# Tuning an antibody against a bacterial Rieske domain

The target is a bacterial Rieske domain-containing protein. Its binding site consists mostly of loops, with strands contributing a hydrophobic patch, and the binder is an antibody Fv. All structures and binding outcomes here are computed, not measured.

Target sequence: MKFLCDINALQNDSVVCAIGFSKNAKQYIVISQGKRIFVYRNRCPHLNKTLNPQDQQLLDLHNNFIFCANHSALFTIDQGLCIKGPCTGQYLQKVASKVVGQQLLIDS

Starting Fv: VH: QVQLVQSGAEVKKPGSSVKVSCKASGGVNPKQSSLLSWVRQAPGQGLEWMGGIYNLDGATNYAQKFQGRVTITADESTSTAYMELSSLRSEDTAVYYCARRFFLTDKDVWGQGTTVTVSS VL: DIQMTQSPSSVSTSVGDRVTITCRASQDIIIFLAWYQQKPGKAPKLLIYDAKYLRSGVPSRFSGSGSGTDFTLTISTLQPEDFATYYCQQYGSEIYTFGGGTKVDIK

Predicted complex (target, then binder):
Amino acid sequence: MKFLCDINALQNDSVVCAIGFSKNAKQYIVISQGKRIFVYRNRCPHLNKTLNPQDQQLLDLHNNFIFCANHSALFTIDQGLCIKGPCTGQYLQKVASKVVGQQLLIDS
Amino acid sequence: QVQLVQSGAEVKKPGSSVKVSCKASGGVNPKQSSLLSWVRQAPGQGLEWMGGIYNLDGATNYAQKFQGRVTITADESTSTAYMELSSLRSEDTAVYYCARRFFLTDKDVWGQGTTVTVSS
Amino acid sequence: DIQMTQSPSSVSTSVGDRVTITCRASQDIIIFLAWYQQKPGKAPKLLIYDAKYLRSGVPSRFSGSGSGTDFTLTISTLQPEDFATYYCQQYGSEIYTFGGGTKVDIK
């Protein structure tokens, strides 16, 4: 597993952070909700583009769903399931993760 | 504050086309995801969604009833969207609205409406 | 396209009454439904989005409920300014559709 970020960079419940190993790419979406952390690749199944191409917000207004800015698709936080938009029924790519100390590690 | 200002009323003959404009005052922030829709209302009738255009990539969707007759475009340099309806018939007589929904907000902005009258 | 069946088409009512308007979608739209109010000669005004959330500035006498295919707008205590036509709109698909409207008139 490889280091992704320090968990202190994650804020309150339903905090979303688009982080990557490259300064020019946001490869991952990290969501902290309660004591649970969810990690997905930052790629919309419909367009194979990032969900936030111009740093748009990645959660909906009520922090219930992951938002794709391209065509307003919505995904469940806990499964990455598309429930609104052109990719309905498809999934964000889940990334295996664990917390060790204050570090979030991923299986890239 | 964004306001949508539409072009003026039009009188058209059957078989012709109409092009209605919708200008956003203060421009449309290219980073804020939104859909610009065209909605019409015939006299004494309900609202009818015709189609829309996404600001981020210009992709369009049209209601099946209007597919093949309506074209929605946007000119980013003037912050103006257009709706063109071809092969006009008397039942196309209506008020035509543009409306912009800004995603991830409760912001929903409507133009003042444009009356299009189709008569022989 | 998703069909929206709105009922009733009209209601005659009095100030202070409770008004209930329903919309049924031809397929599951989860929560992706809005309610609009329209007065004669004016553009529609958004009241409720995502089935139940009031737009900022909308009075609390308006409420929305439902999910899936069945949705309800309720005006708990009708005020004089609430005489208008109400429309539901679904946006669960990329092609939006309005309901047929409900005219709320003074009795």

Numbering runs sequentially along each chain. H: and L: mark the antibody's heavy and light chains, while unprefixed residues, such as histidine H71, belong to the target.

Initially, the heavy chain covers the target around Q54, F67 and H71, and the light chain lies against H62, I83 and K84. Each trial makes one substitution in the parent sequence, the best design so far, and is compared with it.

## H:K31R

Does arginine serve CDR-H1 better than lysine? H:K31R ranks about the same and is set aside. Arginine keeps the Q54 packing and backbone hydrogen bond to Q56, adding a salt bridge with D55 and a hydrogen bond to Q54's backbone. Meanwhile, L:Y49 loses its hydrogen bond to H62. Extra polar contacts need not bring a net gain.

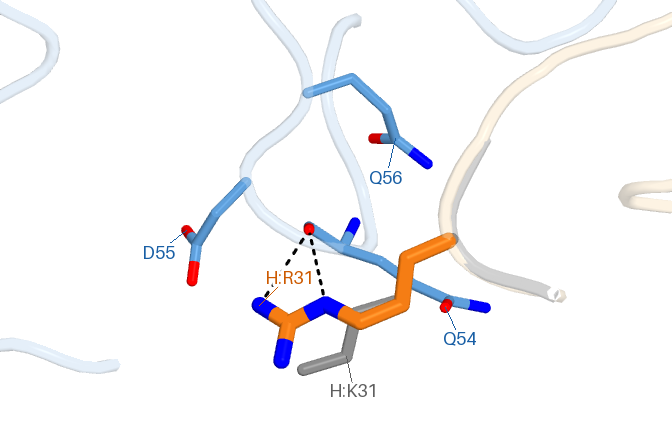
H:K31R beside Q54, D55 and Q56, with the old side chain gray, the new one orange and target residues blue. Only one of the repeated predictions is pictured each time, with dashes for its possible hydrogen bonds; the text goes by what most predictions agree on, which may be fewer bonds.

## H:P30S

What if serine replaces the rigid proline next door? H:P30S leaves predicted binding essentially unchanged. Proline grazes Q54, whereas serine makes no lasting contact, although the H:S33 backbone gains a hydrogen bond to Q56. Loosening the loop seems insufficient, and proline stays.

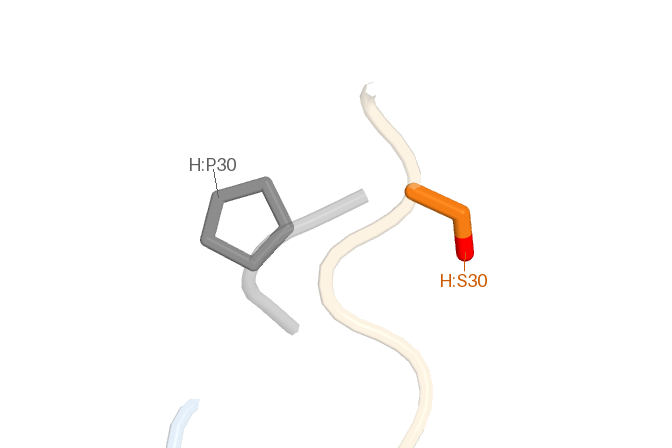
H:P30S, with the old binder superimposed on the new pose.

## L:R55K

Does it matter which positive residue occupies this CDR-L2 position? L:R55K ranks level with the parent sequence and is not kept. Neither side chain steadily touches the target, which probably explains the indifference.

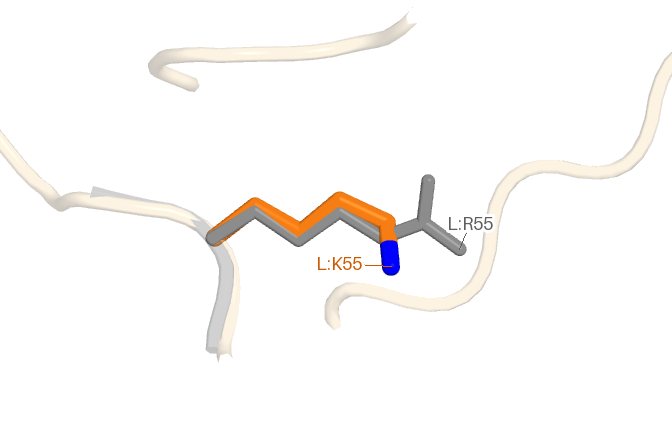
L:R55K, with no target residue close enough to show.

## L:Y53Q

Can glutamine stand in for a CDR-L2 tyrosine? L:Y53Q is a comparable predicted binder, so tyrosine remains. Packing against H62 dwindles to a graze, and the L:Y49 hydrogen bond to H62 disappears, suggesting that these contacts contribute little.

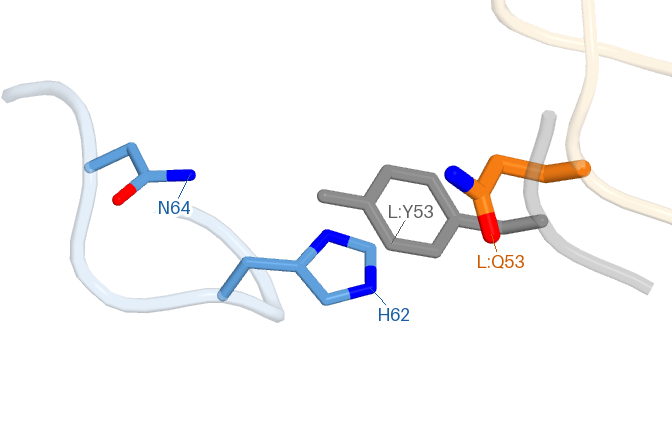
L:Y53Q near target H62 and N64.

## L:F32N

How does a small amide fare in place of a CDR-L1 ring? L:F32N ranks worse and is dropped. Phenylalanine rests against L74, I83 and K84, while asparagine reaches only K84. The L:Y49 hydrogen bond goes again, but uncovering the hydrophobic L74 and I83 is the likelier cost.

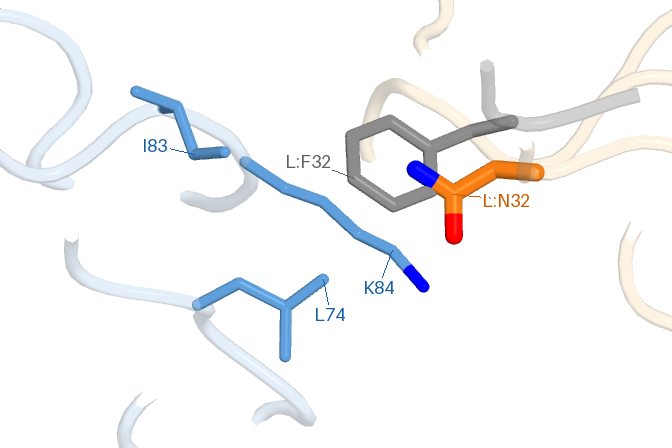
L:F32N against target L74, I83 and K84.

## L:Y49L

What happens when a framework tyrosine becomes leucine? L:Y49L is predicted to improve binding and enters the parent sequence. Tyrosine packs against L61 and H62 and hydrogen-bonds to H62, yet leucine has no steady target contact. The contacts do not explain the gain, though the bulky ring may fit awkwardly against this loop.

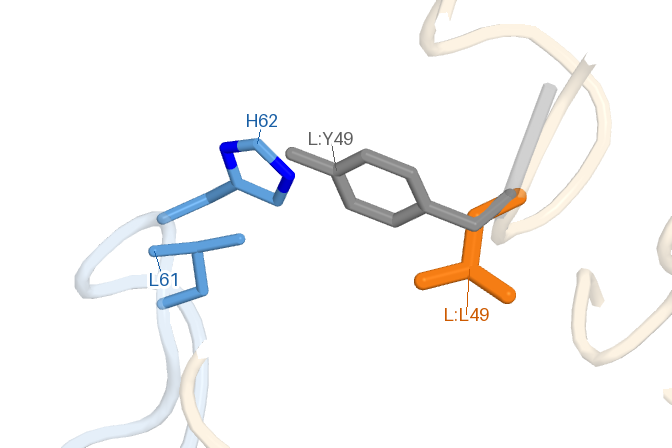
L:Y49L near target L61 and H62.

## H:D57R

Can CDR-H2 take a charge reversal? H:D57R makes little difference to the ranking and is not adopted. Arginine still leans on H71 but lacks aspartate's hydrogen bond to it. The contacts of H:Y54 with H71 and H:S33 with A69 lose their packing, and the H:K31 backbone bond to Q56 breaks. New light-chain contacts may compensate: L:I31 and L:F32 meet F65, and L:D50 hydrogen-bonds to H62.

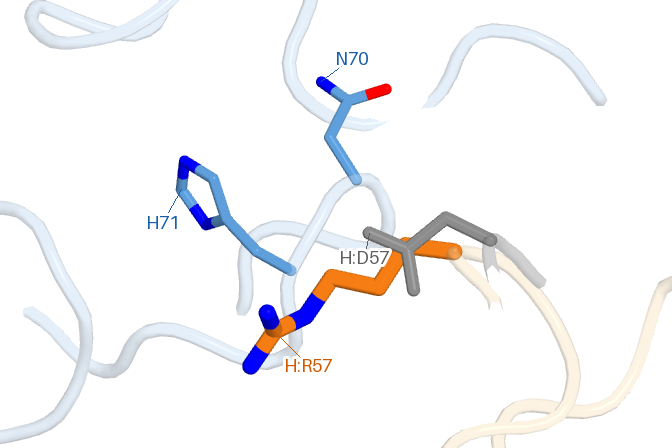
H:D57R near target N70 and H71, with the old binder overlaid on the new pose.

## H:D57S

Would a small, neutral residue suit the same position? H:D57S is a poorer predicted binder, so aspartate stays. Serine only brushes N70 and H71, giving up both the hydrogen bond and the packing with H71. That loss apparently outweighs new light-chain contacts with F65 and H62.

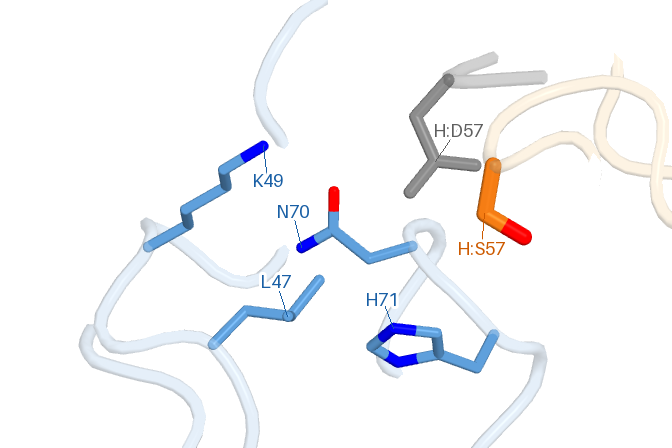
H:D57S with target L47, K49, N70 and H71.

## L:D50G

What comes of removing a CDR-L2 side chain altogether? L:D50G is predicted to impair binding and is discarded. Aspartate merely skims H62, glycine makes no stable contact, and L:E94 loses its packing against P86. So light a contact hardly explains the result; glycine's flexibility may unsettle the loop.

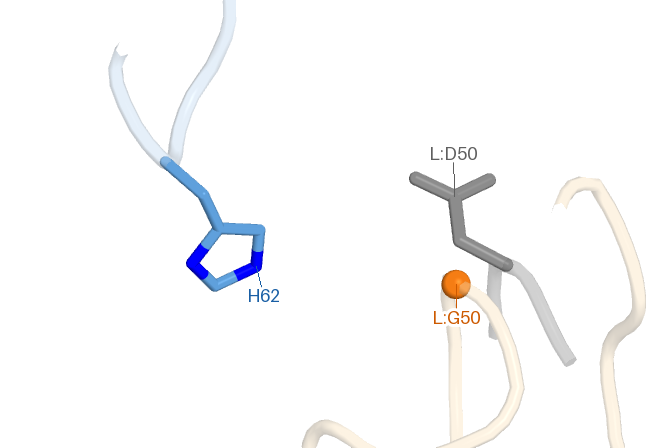
L:D50G beside target H62.

## H:D57Y

Is there room for an aromatic ring at H:57? H:D57Y ranks far worse and is rejected. Tyrosine packs against N70 and H71 without aspartate's hydrogen bond, and the binding pose shifts. The neighboring heavy-chain contacts lost with arginine vanish again, now without light-chain gains. The rigid ring may displace the binder where flexible arginine can adapt.

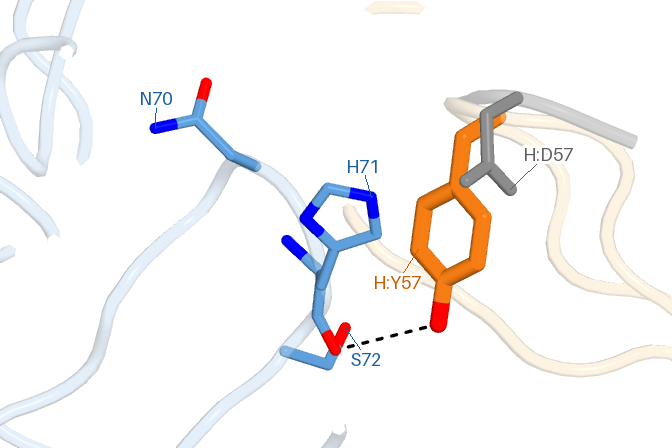
H:D57Y near target N70, H71 and S72, with the old binder overlaid on the new pose.

## L:Y91F

Does this CDR-L3 tyrosine need its hydroxyl? Predicted binding holds steady with L:Y91F, and the parent sequence stands. Either ring lies against K84, so the hydroxyl appears dispensable.

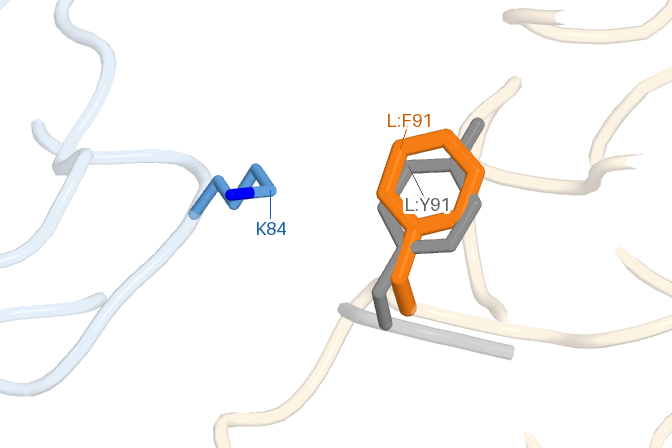
L:Y91F against target K84.

## H:D106S

What does removing a negative charge from CDR-H3 do? H:D106S ranks much as before and is left behind. Both residues make only glancing contact with L61, consistent with a peripheral role. A new hydrogen bond from L:E94 to H71 brings no evident benefit.

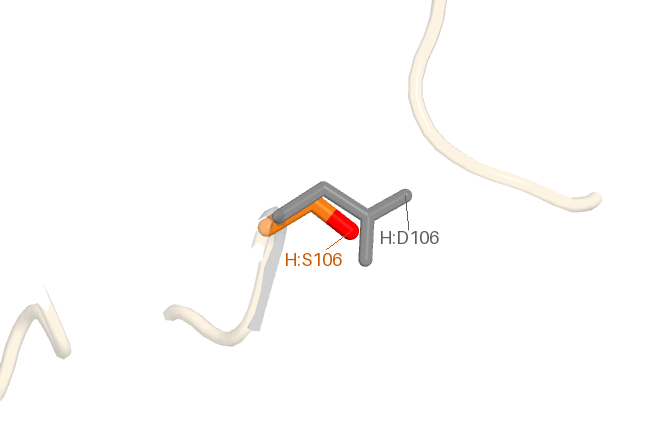
H:D106S, with no target residue near enough to draw.

## H:L104F

Would a larger hydrophobic residue serve CDR-H3? H:L104F is a far poorer predicted binder, and leucine is retained. Leucine nestles among Q57, D60 and F67. Phenylalanine keeps Q57 and F67 but trades D60 for Q56, and added light-chain contacts with H62 and K84 do not rescue it. Shape seems to matter here, with a branched side chain fitting better than a broad ring.

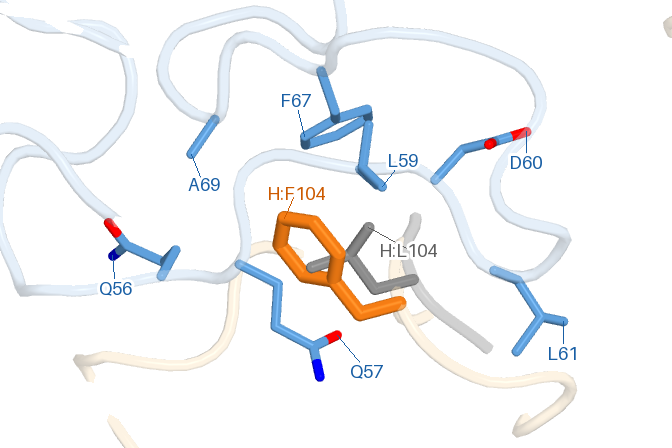
H:L104F among target residues including Q56, Q57, D60 and F67.

## H:Y54I

Can a branched side chain replace a CDR-H2 ring? H:Y54I ranks far worse and goes no further. Tyrosine packs against H71, but the variant cannot be placed reliably on the target, so its contacts are unknown. Plausibly, histidine's flat ring favors an aromatic partner.

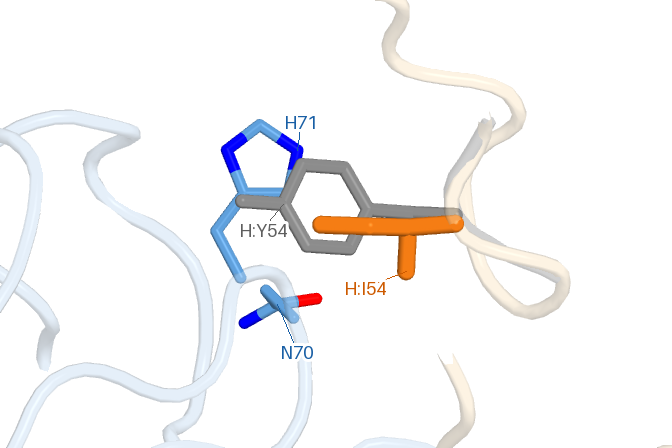
H:Y54I near target N70 and H71, with the variant superimposed on the earlier design's pose.

## H:K31Q

Does H:31 need a positive charge? H:K31Q leaves the ranking about where it is, and lysine stays. Glutamine preserves the Q54 packing and the backbone hydrogen bond to Q56, neither of which requires a charge.

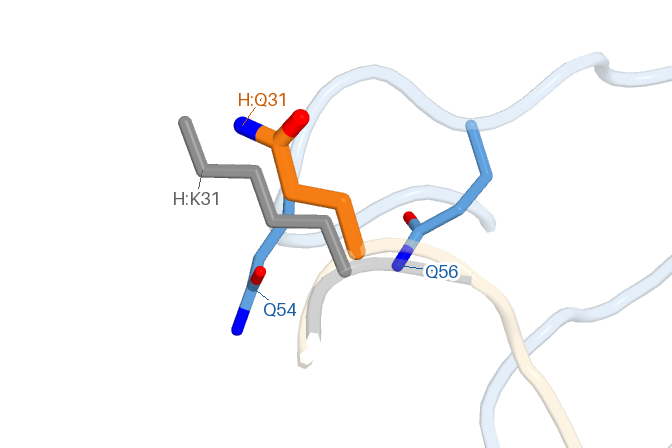
H:K31Q beside target Q54 and Q56.

## H:P30K

How does lysine do in place of the CDR-H1 proline? H:P30K ranks better and joins L:Y49L in the parent sequence. Proline has no steady contact at this stage, whereas lysine takes over the Q54 packing and backbone hydrogen bond to Q56 from H:K31. The loop may sit more comfortably this way. Since serine brings no gain in the earlier background, the long side chain probably matters too.

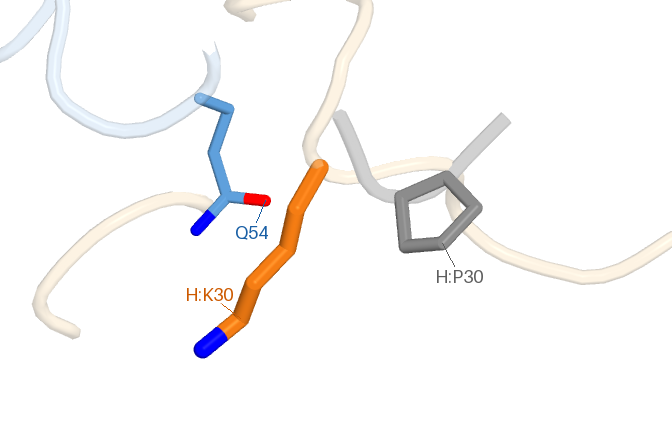
H:P30K beside target Q54.

## L:G92K

What if a CDR-L3 glycine acquires a long side chain? L:G92K is a better predicted binder and is carried forward. Glycine only grazes K84 and G85, while lysine forms a backbone-to-backbone hydrogen bond with G85, although H:A59 loses its packing against H71. Lysine may help by restricting the backbone to a suitable shape, rather than through its charge.

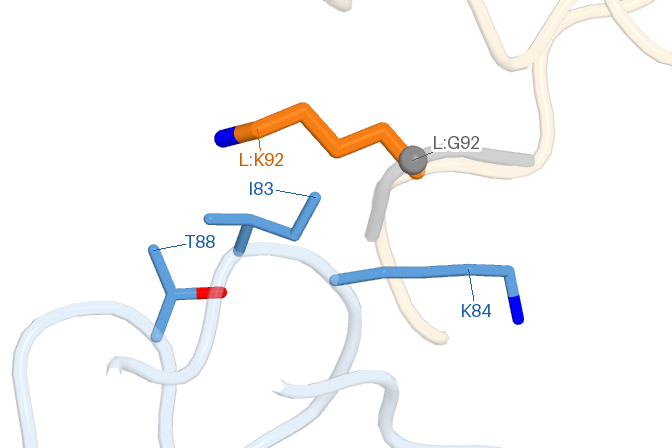
L:G92K near target I83, K84 and T88.

## The resulting design

The best design combines L:Y49L, H:P30K and L:G92K. It ranks far better than the start, and its interface is predicted with confidence.

Final Fv: VH: QVQLVQSGAEVKKPGSSVKVSCKASGGVNKKQSSLLSWVRQAPGQGLEWMGGIYNLDGATNYAQKFQGRVTITADESTSTAYMELSSLRSEDTAVYYCARRFFLTDKDVWGQGTTVTVSS VL: DIQMTQSPSSVSTSVGDRVTITCRASQDIIIFLAWYQQKPGKAPKLLILDAKYLRSGVPSRFSGSGSGTDFTLTISTLQPEDFATYYCQQYKSEIYTFGGGTKVDIK

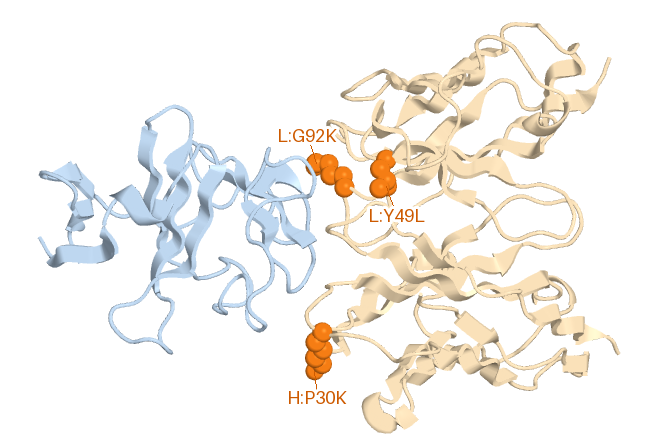
The final complex, with the target pale blue, the binder pale orange and the substituted side chains as orange spheres.

## What this target wants from a binder

The predictions favor closely fitted hydrophobic contacts: leucine at H:104, alongside H:F103, against F67, and an aromatic ring at L:32 over L74, I83 and K84. At H71 they favor tyrosine at H:54 and a residue at H:57 that maintains contact without shifting the pose. Aspartate does this, and arginine is tolerated.

Around that core, the preferred designs make backbone hydrogen bonds to Q56 and G85, with lysine at H:30 and L:92, and carry leucine rather than tyrosine at L:49. Positions H:31, H:106, L:53, L:55 and L:91 tolerate the substitutions tried.

The predictions argue against phenylalanine at H:104, isoleucine at H:54, serine or tyrosine at H:57, asparagine at L:32 and glycine at L:50. Aspartate is preferred to glycine there, even though it ends up near the like-charged D60. Overall, predicted binding seems to depend more on how well residues fit than on adding contacts.